A binder at this site must meet two chemical demands at once: a polar helical face carrying lysine, arginine and acidic side chains, and a neighbouring strand and turn that expose aromatic rings and backbone groups. The target is a dissimilatory sulphite reductase D domain-containing protein from Nitrospirota, and the binder is an antibody Fv, numbered sequentially along each chain. All structures and binding effects here are computed predictions, not experimental measurements.

Target sequence: MEKEEVKKKIYELVEKSTGKKKLKSSDIQKTVSADAGISRDEVKDALRDLVDEGKLIYTYFGGSFVEIPPQQ

Starting design: VH: EVQLQQSGAELVKPGASVKLSCTASGFTFTSYESHWVKQRPEQGLEWIGRIDLDDGDTRYDPKFQGKATITADTSSNSAYLQVSSLTSEDTAVYYCARRTYYQLGMGYWGQGTSVTVSS VL: DIQMTQTTSSLSASLGDRVTISCRASQDVDEDVNWYQQKPDGTVKLLIYYADELYSGVPSRFSGSGSGTDYSLTISNLEQEDVATYFCQQSYSGPVTFGGGTKLEIK

This is the structural model for those sequences.
């Protein structure tokens, strides 16, 4: 699977969960790995890229969570 | 060239409160978490808590709840730590540190503020 | 709370040595481990974040590794300026916690 498709799956999962459930990086890895049939390491690598690109962020709420940046 | 400047050393009596400041330059204010870390003499680092500078949300280590209060003032680009009901156990160096949302580590640290509690 | 354990509290090494400092988490922290250097004057700097990412401006002789519960910091070609105490830290779950520190001396 192309990395851009993995990144799209990650972003869509986080977007869908916004306002409902906060997701840890491990939640994202398990869910996307199972859904796409790829390794957790591949998902982790794509997630790091999304953060490096500024499309996702880490927030601390009694643990580190992955979220979409606030508007503005 | 991000810099965190902390307020000066404090000598305080038991039972009093102290309010420490940490002023940042070179930051976009809403992109950070401001963290506070305690270090007793000859000991390791202890996390106190943090404030999210975007929405003002605070989180504390449970052992500092009721003891420490973290606030921020966006207009002066400053964060504050208030420590109440001081005892000798509060004698320490207190560091402010800031984390951007785009990495997991605290990339920016102040110089530390020494607080001495003596009767 | 997640405990971060640095079993070596101090170590002594020679200039030019390669040193490895270990850190163990009480549970899997999914590589959410950062490493800090505290100089004798109290100055604290981030070295490594997310287990193995080198922070901007940090010399490449510093490196990090690990996964699950076991993490390490390696310093190659040890220099006098590396005299410091090194702390690991997690923010994966619960309150942020640091290891007890490993003091590095050159002799």
């Amino acid at each position: 699977m192309e990395k851009e498709e993995v990144k799209k799956k990650i972003y869509e999962l986080v977007e869908k969960s916004t306002g409902k459930k906060k997701l840890k990086s491990s939640d994202i890895q398990k869910t996307v790995s199972a859904d796409a049939g790829i390794s957790r390491d591949e998902v982790k690598d794509a997630l790091r890229d999304l953060v490096d690109e500024g499309k996702l962020i880490y927030t601390y709420f009694g643990g580190s969570f992955v979220e979409i940046p606030p508007q503005q | 060239e991000v810099q965190l400047q902390q307020s000066g050393a404090e000598l305080v009596k038991p039972g009093a409160s102290v309010k420490l400041s940490c002023t940042a330059s070179g930051f976009t204010f809403t992109s950070y978490e401001s963290h506070w870390v305690k270090q007793r003499p000859e000991q390791g680092l202890e996390w106190i808590g943090r404030i999210d500078l975007d929405d003002g949300d605070t989180r504390y280590d449970p052992k500092f709840q009721g003891k420490a209060t973290i606030t921020a003032d966006t207009s002066s680009n400053s964060a504050y730590l208030q420590v109440s009901s001081l005892t000798s156990e509060d004698t320490a160096v207190y560091y402010c540190a800031r984390r951007t949302y785009y990495q997991l580590g605290m990339g920016y640290w102040g110089q530390g503020t020494s607080v001495t509690v003596s009767s | 709370d997640i405990q971060m354990t640095q079993t070596t509290s101090s170590l002594s090494a020679s200039l030019g040595d390669r040193v490895t400092i270990s850190c163990r988490a009480s549970q899997d922290v999914d590589e959410d481990v950062n490493w800090y250097q505290q100089k004798p004057d109290g100055t604290v700097k981030l070295l490594i974040y997310y287990a193995d990412e080198l922070y901007s401006g940090v010399p490449s002789r510093f490196s990090g590794s690990g996964s699950g519960t076991d993490y390490s910091l390696t310093i190659s070609n040890l220099e006098q300026e590396d005299v410091a105490t090194y702390f690991c830290q997690q923010s994966y779950s619960g309150p942020v916690t640091f290891g007890g520190g490993t003091k590095l001396e050159i002799k």

At the start, heavy-chain E33, W47, R50 and R59 and light-chain V96 surround target Y60, while acidic light-chain residues face target K44 and R48.

In the mutant with S to E at light-chain position 91, the predicted interaction is weakened. The serine packs against target Y60 and hydrogen bonds to target S64 through both side chain and backbone. The mutant cannot be placed reliably, but a longer, charged side chain plausibly fits this spot poorly. The starting design remains the parent sequence.

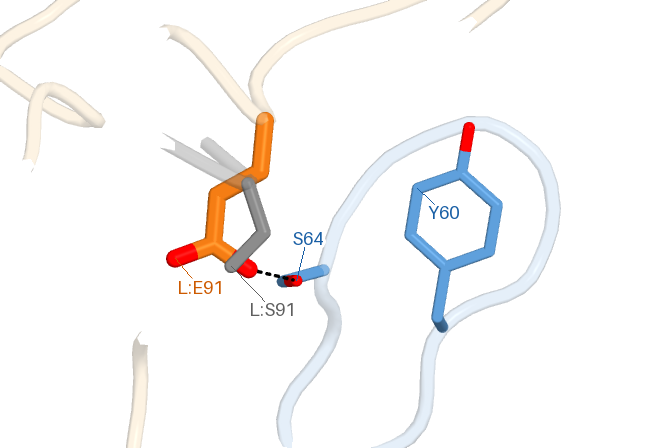
S to E at light-chain position 91 beside target Y60 and S64, with the old side chain gray, the new one orange and target residues blue. The close-ups each come from a single predicted structure, whose polar contacts are dashed; the discussion ignores those that don't recur across predictions.

When R to Y at heavy-chain position 50 is introduced into the parent sequence, modelled binding is weakened. Arginine lies against target Y60 and hydrogen bonds to its backbone, a dual role that a rigid ring may not reproduce. No dependable structure shows what tyrosine does, and the mutation is dropped.

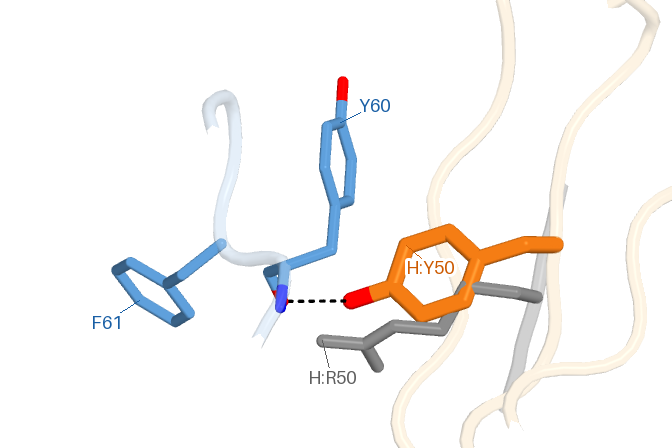
R to Y at heavy-chain position 50, with target Y60 and F61.

For the mutant with Y to R at heavy-chain position 102 and, in the light chain, E to D at 31, E to R at 53 and S to D at 93, binding is expected to improve. Light-chain D93 forms a salt bridge with target K24, which serine only grazes. Light-chain R53 trades a bridge to target R48 for one to target D52, despite lying near the like charge of R48. Light-chain D31 keeps the bridge to target K44 but loses R48, and heavy-chain R102 keeps contact with target G54 but loses I57. Spreading charge pairs across more partners may explain the gain, though no mutation is isolated. All four enter the parent sequence.

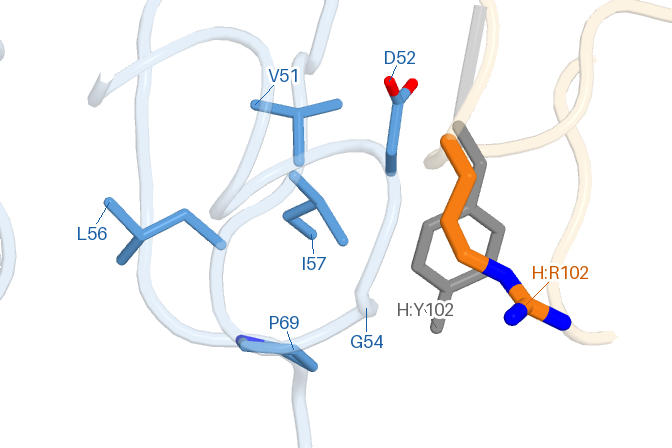
Y to R at heavy-chain position 102, with target V51, D52, G54 and I57.

In the mutant with R to Y at heavy-chain position 59 and L to K at heavy-chain position 104, the computed interaction is weakened. Tyrosine still meets target Y60 but exchanges F61 for G62. Lysine rests on target Y58 as leucine does, possibly at the cost of partly burying a charge. Neither is kept.

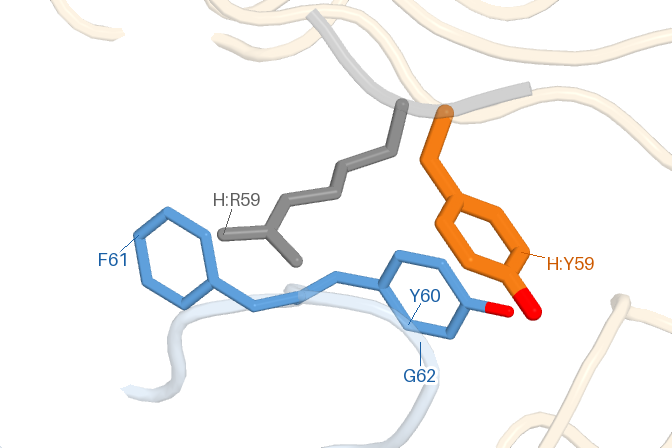
R to Y at heavy-chain position 59, with target Y60, F61 and G62.

When the heavy-chain mutations D to W at position 54, R to M at 59 and Y to F at 101 are introduced with D to N at light-chain position 30, predicted binding is greatly weakened. Light-chain D30 hydrogen bonds to target S25, S26 and Q29 and pairs with K44, whereas neutral asparagine retains only Q29. Heavy-chain F101 keeps target I57 but loses T59, P70 and a backbone hydrogen bond with Y58. Heavy-chain M59 still covers target Y60 and F61, and heavy-chain W54 finds no lasting partner. The lost polar contacts are a likely cause, and the set is discarded.

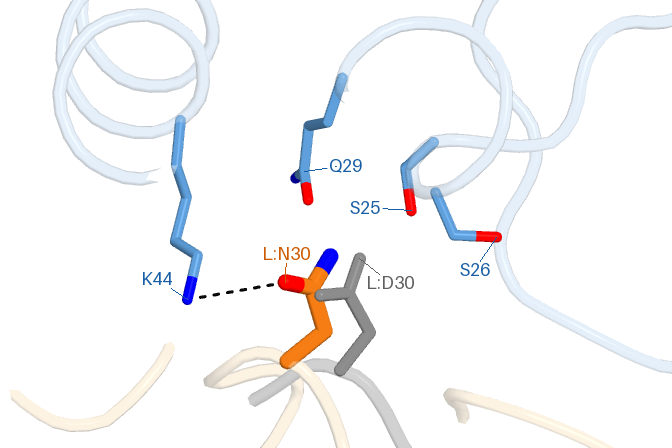
D to N at light-chain position 30, with target S25, S26, Q29 and K44.

For the mutant with D to E at light-chain position 31 and V to D at light-chain position 96, binding is expected to deteriorate sharply. No reliable complex emerges. Glutamate at 31 reaches target K44 in the starting design, so suspicion falls more on position 96, where a carboxylate replaces nonpolar packing against target Y60. The parent sequence stands.

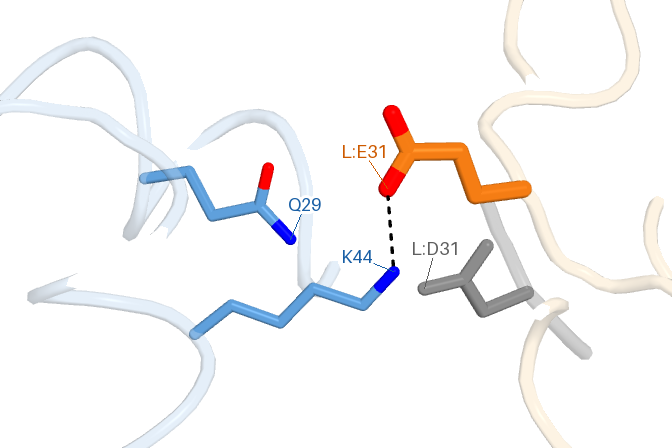
D to E at light-chain position 31, with target Q29 and K44.

In the mutant with R to A at heavy-chain position 102 and Y to F at light-chain position 50, the modelled interaction is weakened. Alanine gives up contact with target G54 and only brushes V51 and D52. Phenylalanine lies against target R48, V51 and Y58 but lacks the hydroxyl that bonds to Y58, and the backbone bond to R48 also disappears. Either mutation could be responsible, and neither is retained.

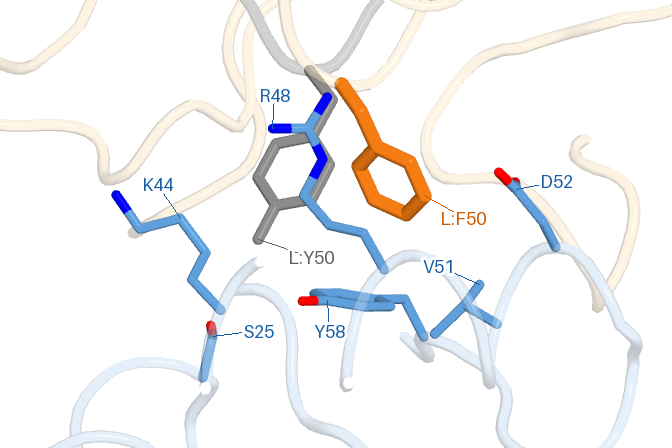
Y to F at light-chain position 50, with target R48, V51 and Y58.

When D to M at heavy-chain position 57, R to I at heavy-chain position 99, D to E at light-chain position 31 and Y to D at light-chain position 92 are introduced, computed binding is much weaker. In the parent sequence, heavy-chain R99 hydrogen bonds to target S64, and light-chain Y92 engages target K24, S26 and S64, while heavy-chain D57 hardly reaches target F61. Losing the arginine and the ring may matter most, but the mutant's placement is too uncertain to tell. It is set aside.

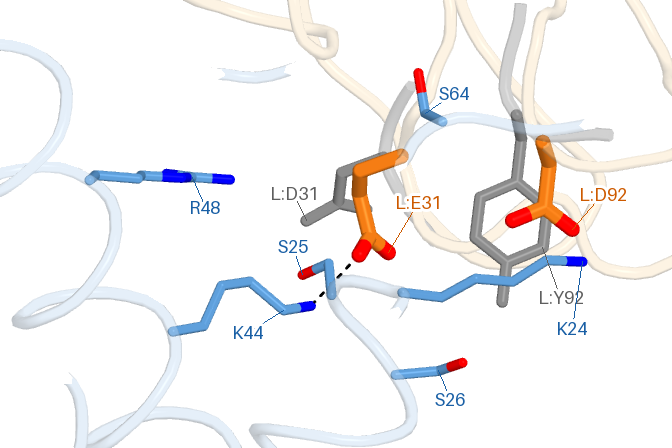
Y to D at light-chain position 92 and D to E at light-chain position 31, with target K24, S26, K44, R48 and S64.

For the mutant with Q to G at heavy-chain position 103, binding is predicted to deteriorate. Glutamine has no stable target contact, and glycine only skims target Y58, but their neighbours shift. Heavy-chain R102 leaves target G54 to bond with the backbone of V51 and D52, heavy-chain Y101 loses target I57, and light-chain D30 loses its bond to target S26. Glycine may loosen the loop, and the parent sequence is unchanged.

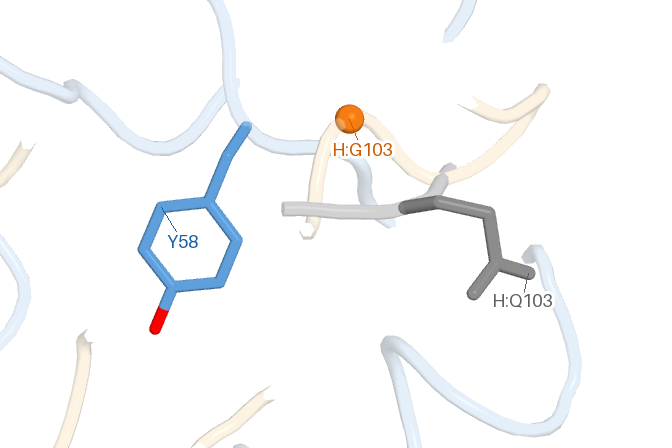
Q to G at heavy-chain position 103 near target Y58, with the old binder laid onto the new pose.

In the mutant with P to R at light-chain position 95, the predicted interaction is severely weakened. Proline scarcely contacts target Y60, and the mutant has no trustworthy pose, so direct contacts do not explain the loss. Proline may shape the loop that presents light-chain G94 and V96 to target Y60, and it stays.

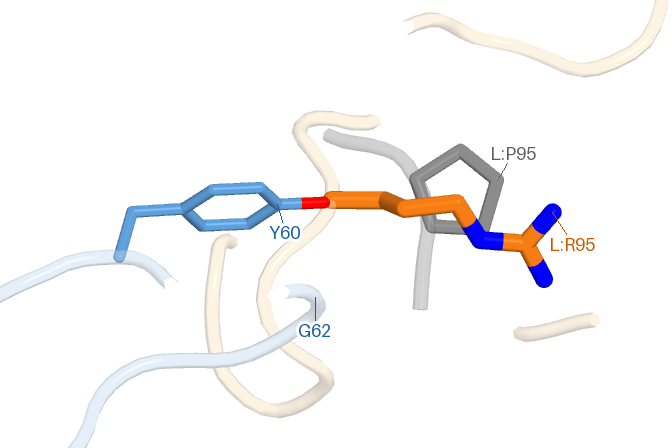
P to R at light-chain position 95 near target Y60 and G62, with the mutant laid onto the earlier design's pose.

When R to N at heavy-chain position 59 and Y to N at light-chain position 92 are introduced, modelled binding is weakened. Heavy-chain N59 reaches target Y60 but not F61, and light-chain N92 retains only a backbone bond to target K24. Nearby, light-chain D30 loses target S25 and K44. The smaller side chains appear to cover this surface less well, and both are rejected.

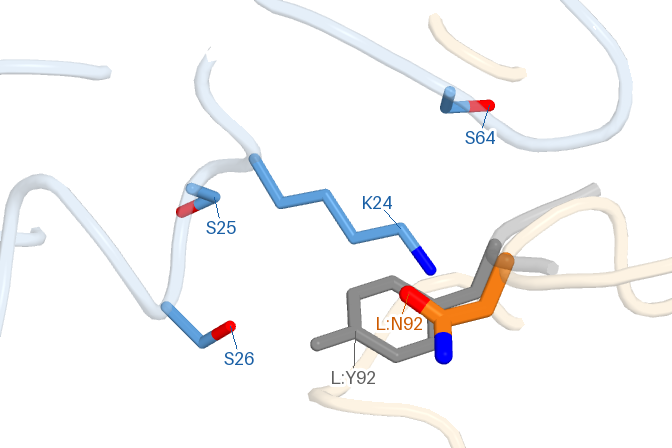
Y to N at light-chain position 92, with target K24, S25, S26 and S64.

For the mutant with Y to K at heavy-chain position 32 and Q to G at heavy-chain position 103, binding is expected to improve. The surrounding contacts shift just as with glycine alone, which is unfavourable, so the difference points to lysine, at least alongside glycine. Tyrosine has no steady partner and lysine merely grazes target Q72, leaving the gain unexplained by contacts. Both mutations join the parent sequence.

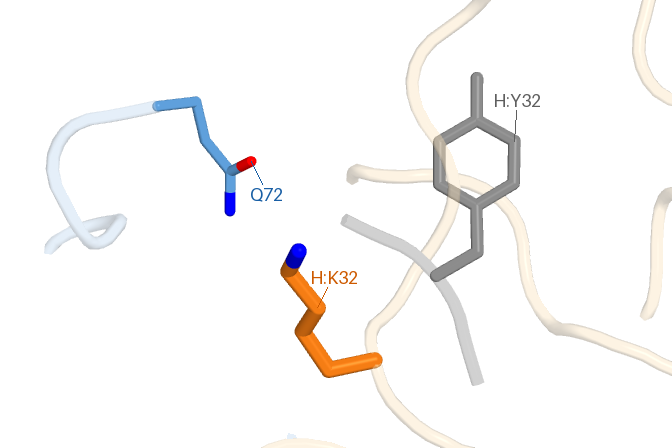
Y to K at heavy-chain position 32, with target Q72.

In the mutant with Y to E at light-chain position 50, the computed interaction is strengthened. Tyrosine lies against target R48 and Y58 and hydrogen bonds to Y58. Glutamate gives up Y58 but stays against R48, adding a salt bridge and a backbone hydrogen bond to it, while light-chain D30 regains target S26. Pairing with the arginine seems worth more than the ring contacts, and the mutation is carried forward.

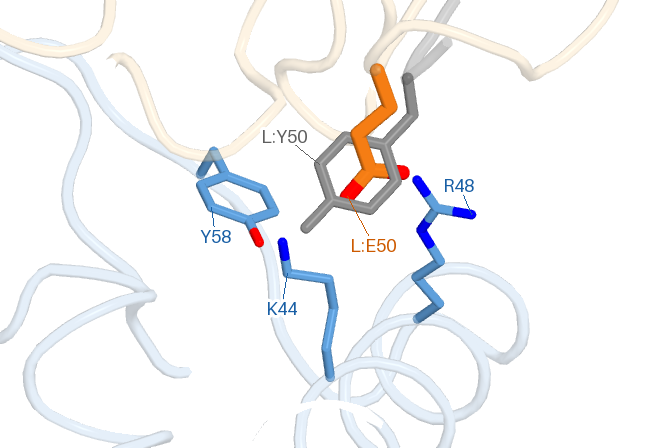
Y to E at light-chain position 50, with target K44, R48 and Y58.

When E to D at heavy-chain position 33 is introduced with the light-chain mutations E to Y at 50, S to M at 91 and D to S at 93, predicted binding is greatly weakened. The two reversions, at 50 and 93, remove salt bridges to target R48 and K24. Light-chain M91 keeps its backbone bonds to target S64 but loses the side-chain bond. Heavy-chain E33 rests on target T59 and Y60 and bonds to the Y60 backbone, whereas the shorter aspartate hardly reaches Y60. These losses probably add up, and no mutation is kept.

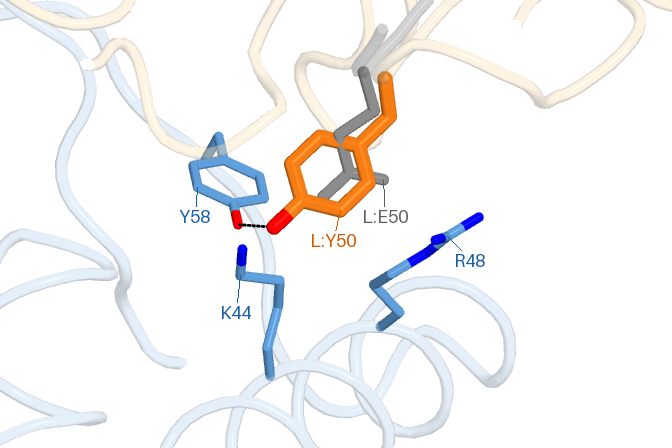
E to Y at light-chain position 50, with target K44, R48 and Y58.

For the mutant with E to A at heavy-chain position 33 and P to S at light-chain position 95, binding is expected to deteriorate sharply. Alanine has no carboxylate to bond with the target Y60 backbone, and serine may relax the light-chain loop. No reliable structure supports either explanation over the other, and the parent sequence is retained.

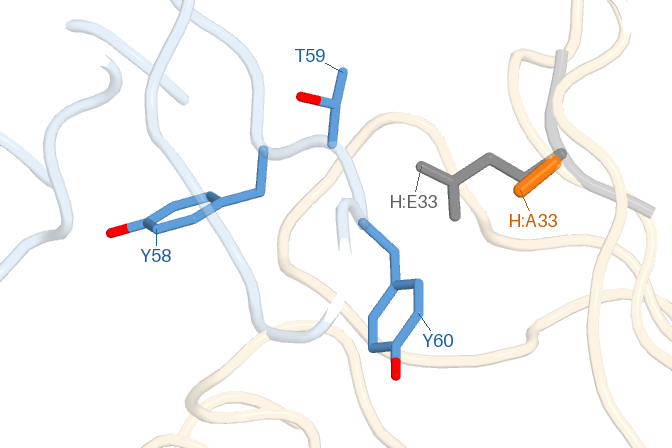
E to A at heavy-chain position 33 near target Y58, T59 and Y60, with the mutant laid onto the earlier design's pose.

The best design carries heavy-chain K32, R102 and G103 with light-chain D31, E50, R53 and D93. It is predicted to bind far better than the starting design, and its interface is modelled with confidence.

Final design: VH: EVQLQQSGAELVKPGASVKLSCTASGFTFTSKESHWVKQRPEQGLEWIGRIDLDDGDTRYDPKFQGKATITADTSSNSAYLQVSSLTSEDTAVYYCARRTYRGLGMGYWGQGTSVTVSS VL: DIQMTQTTSSLSASLGDRVTISCRASQDVDDDVNWYQQKPDGTVKLLIYEADRLYSGVPSRFSGSGSGTDYSLTISNLEQEDVATYFCQQSYDGPVTFGGGTKLEIK

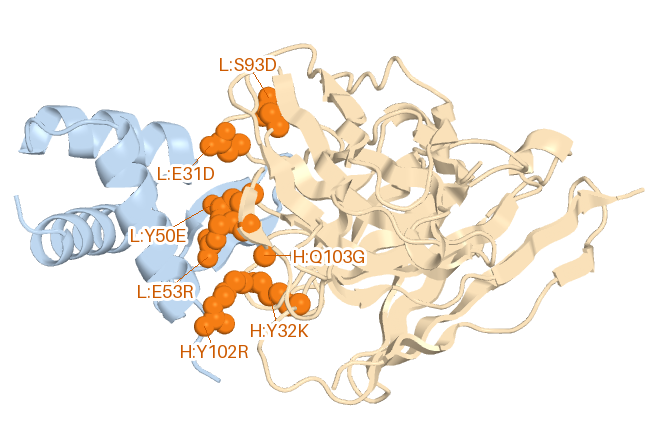
The whole final complex, with the target pale blue, the binder pale orange and side chains that differ from the start as orange spheres.

On the charged face, the predictions favour a counter-charge for each of several target residues: light-chain D93 for target K24, light-chain D30 and D31 for target K44, light-chain E50 and D52 for target R48, and light-chain R53 for target D52. Around target Y60 and F61, they favour the long side chains of heavy-chain E33, R50 and R59, with nonpolar packing from heavy-chain W47 and light-chain V96. Target S64 is held by heavy-chain R99 and light-chain D32, together with a loop that keeps small, polar light-chain S91, aromatic Y92 and rigid P95. Heavy-chain R102 and nonpolar L104 cover target V51 and Y58, and heavy-chain G103 is favoured only in company with heavy-chain K32.

The predictions argue against new charges at light-chain positions 91, 95 and 96, and against shortening or neutralising the side chains that reach the target backbone. Several of these preferences rest on combined mutations, so they are firmer for a patch of the interface than for any one residue.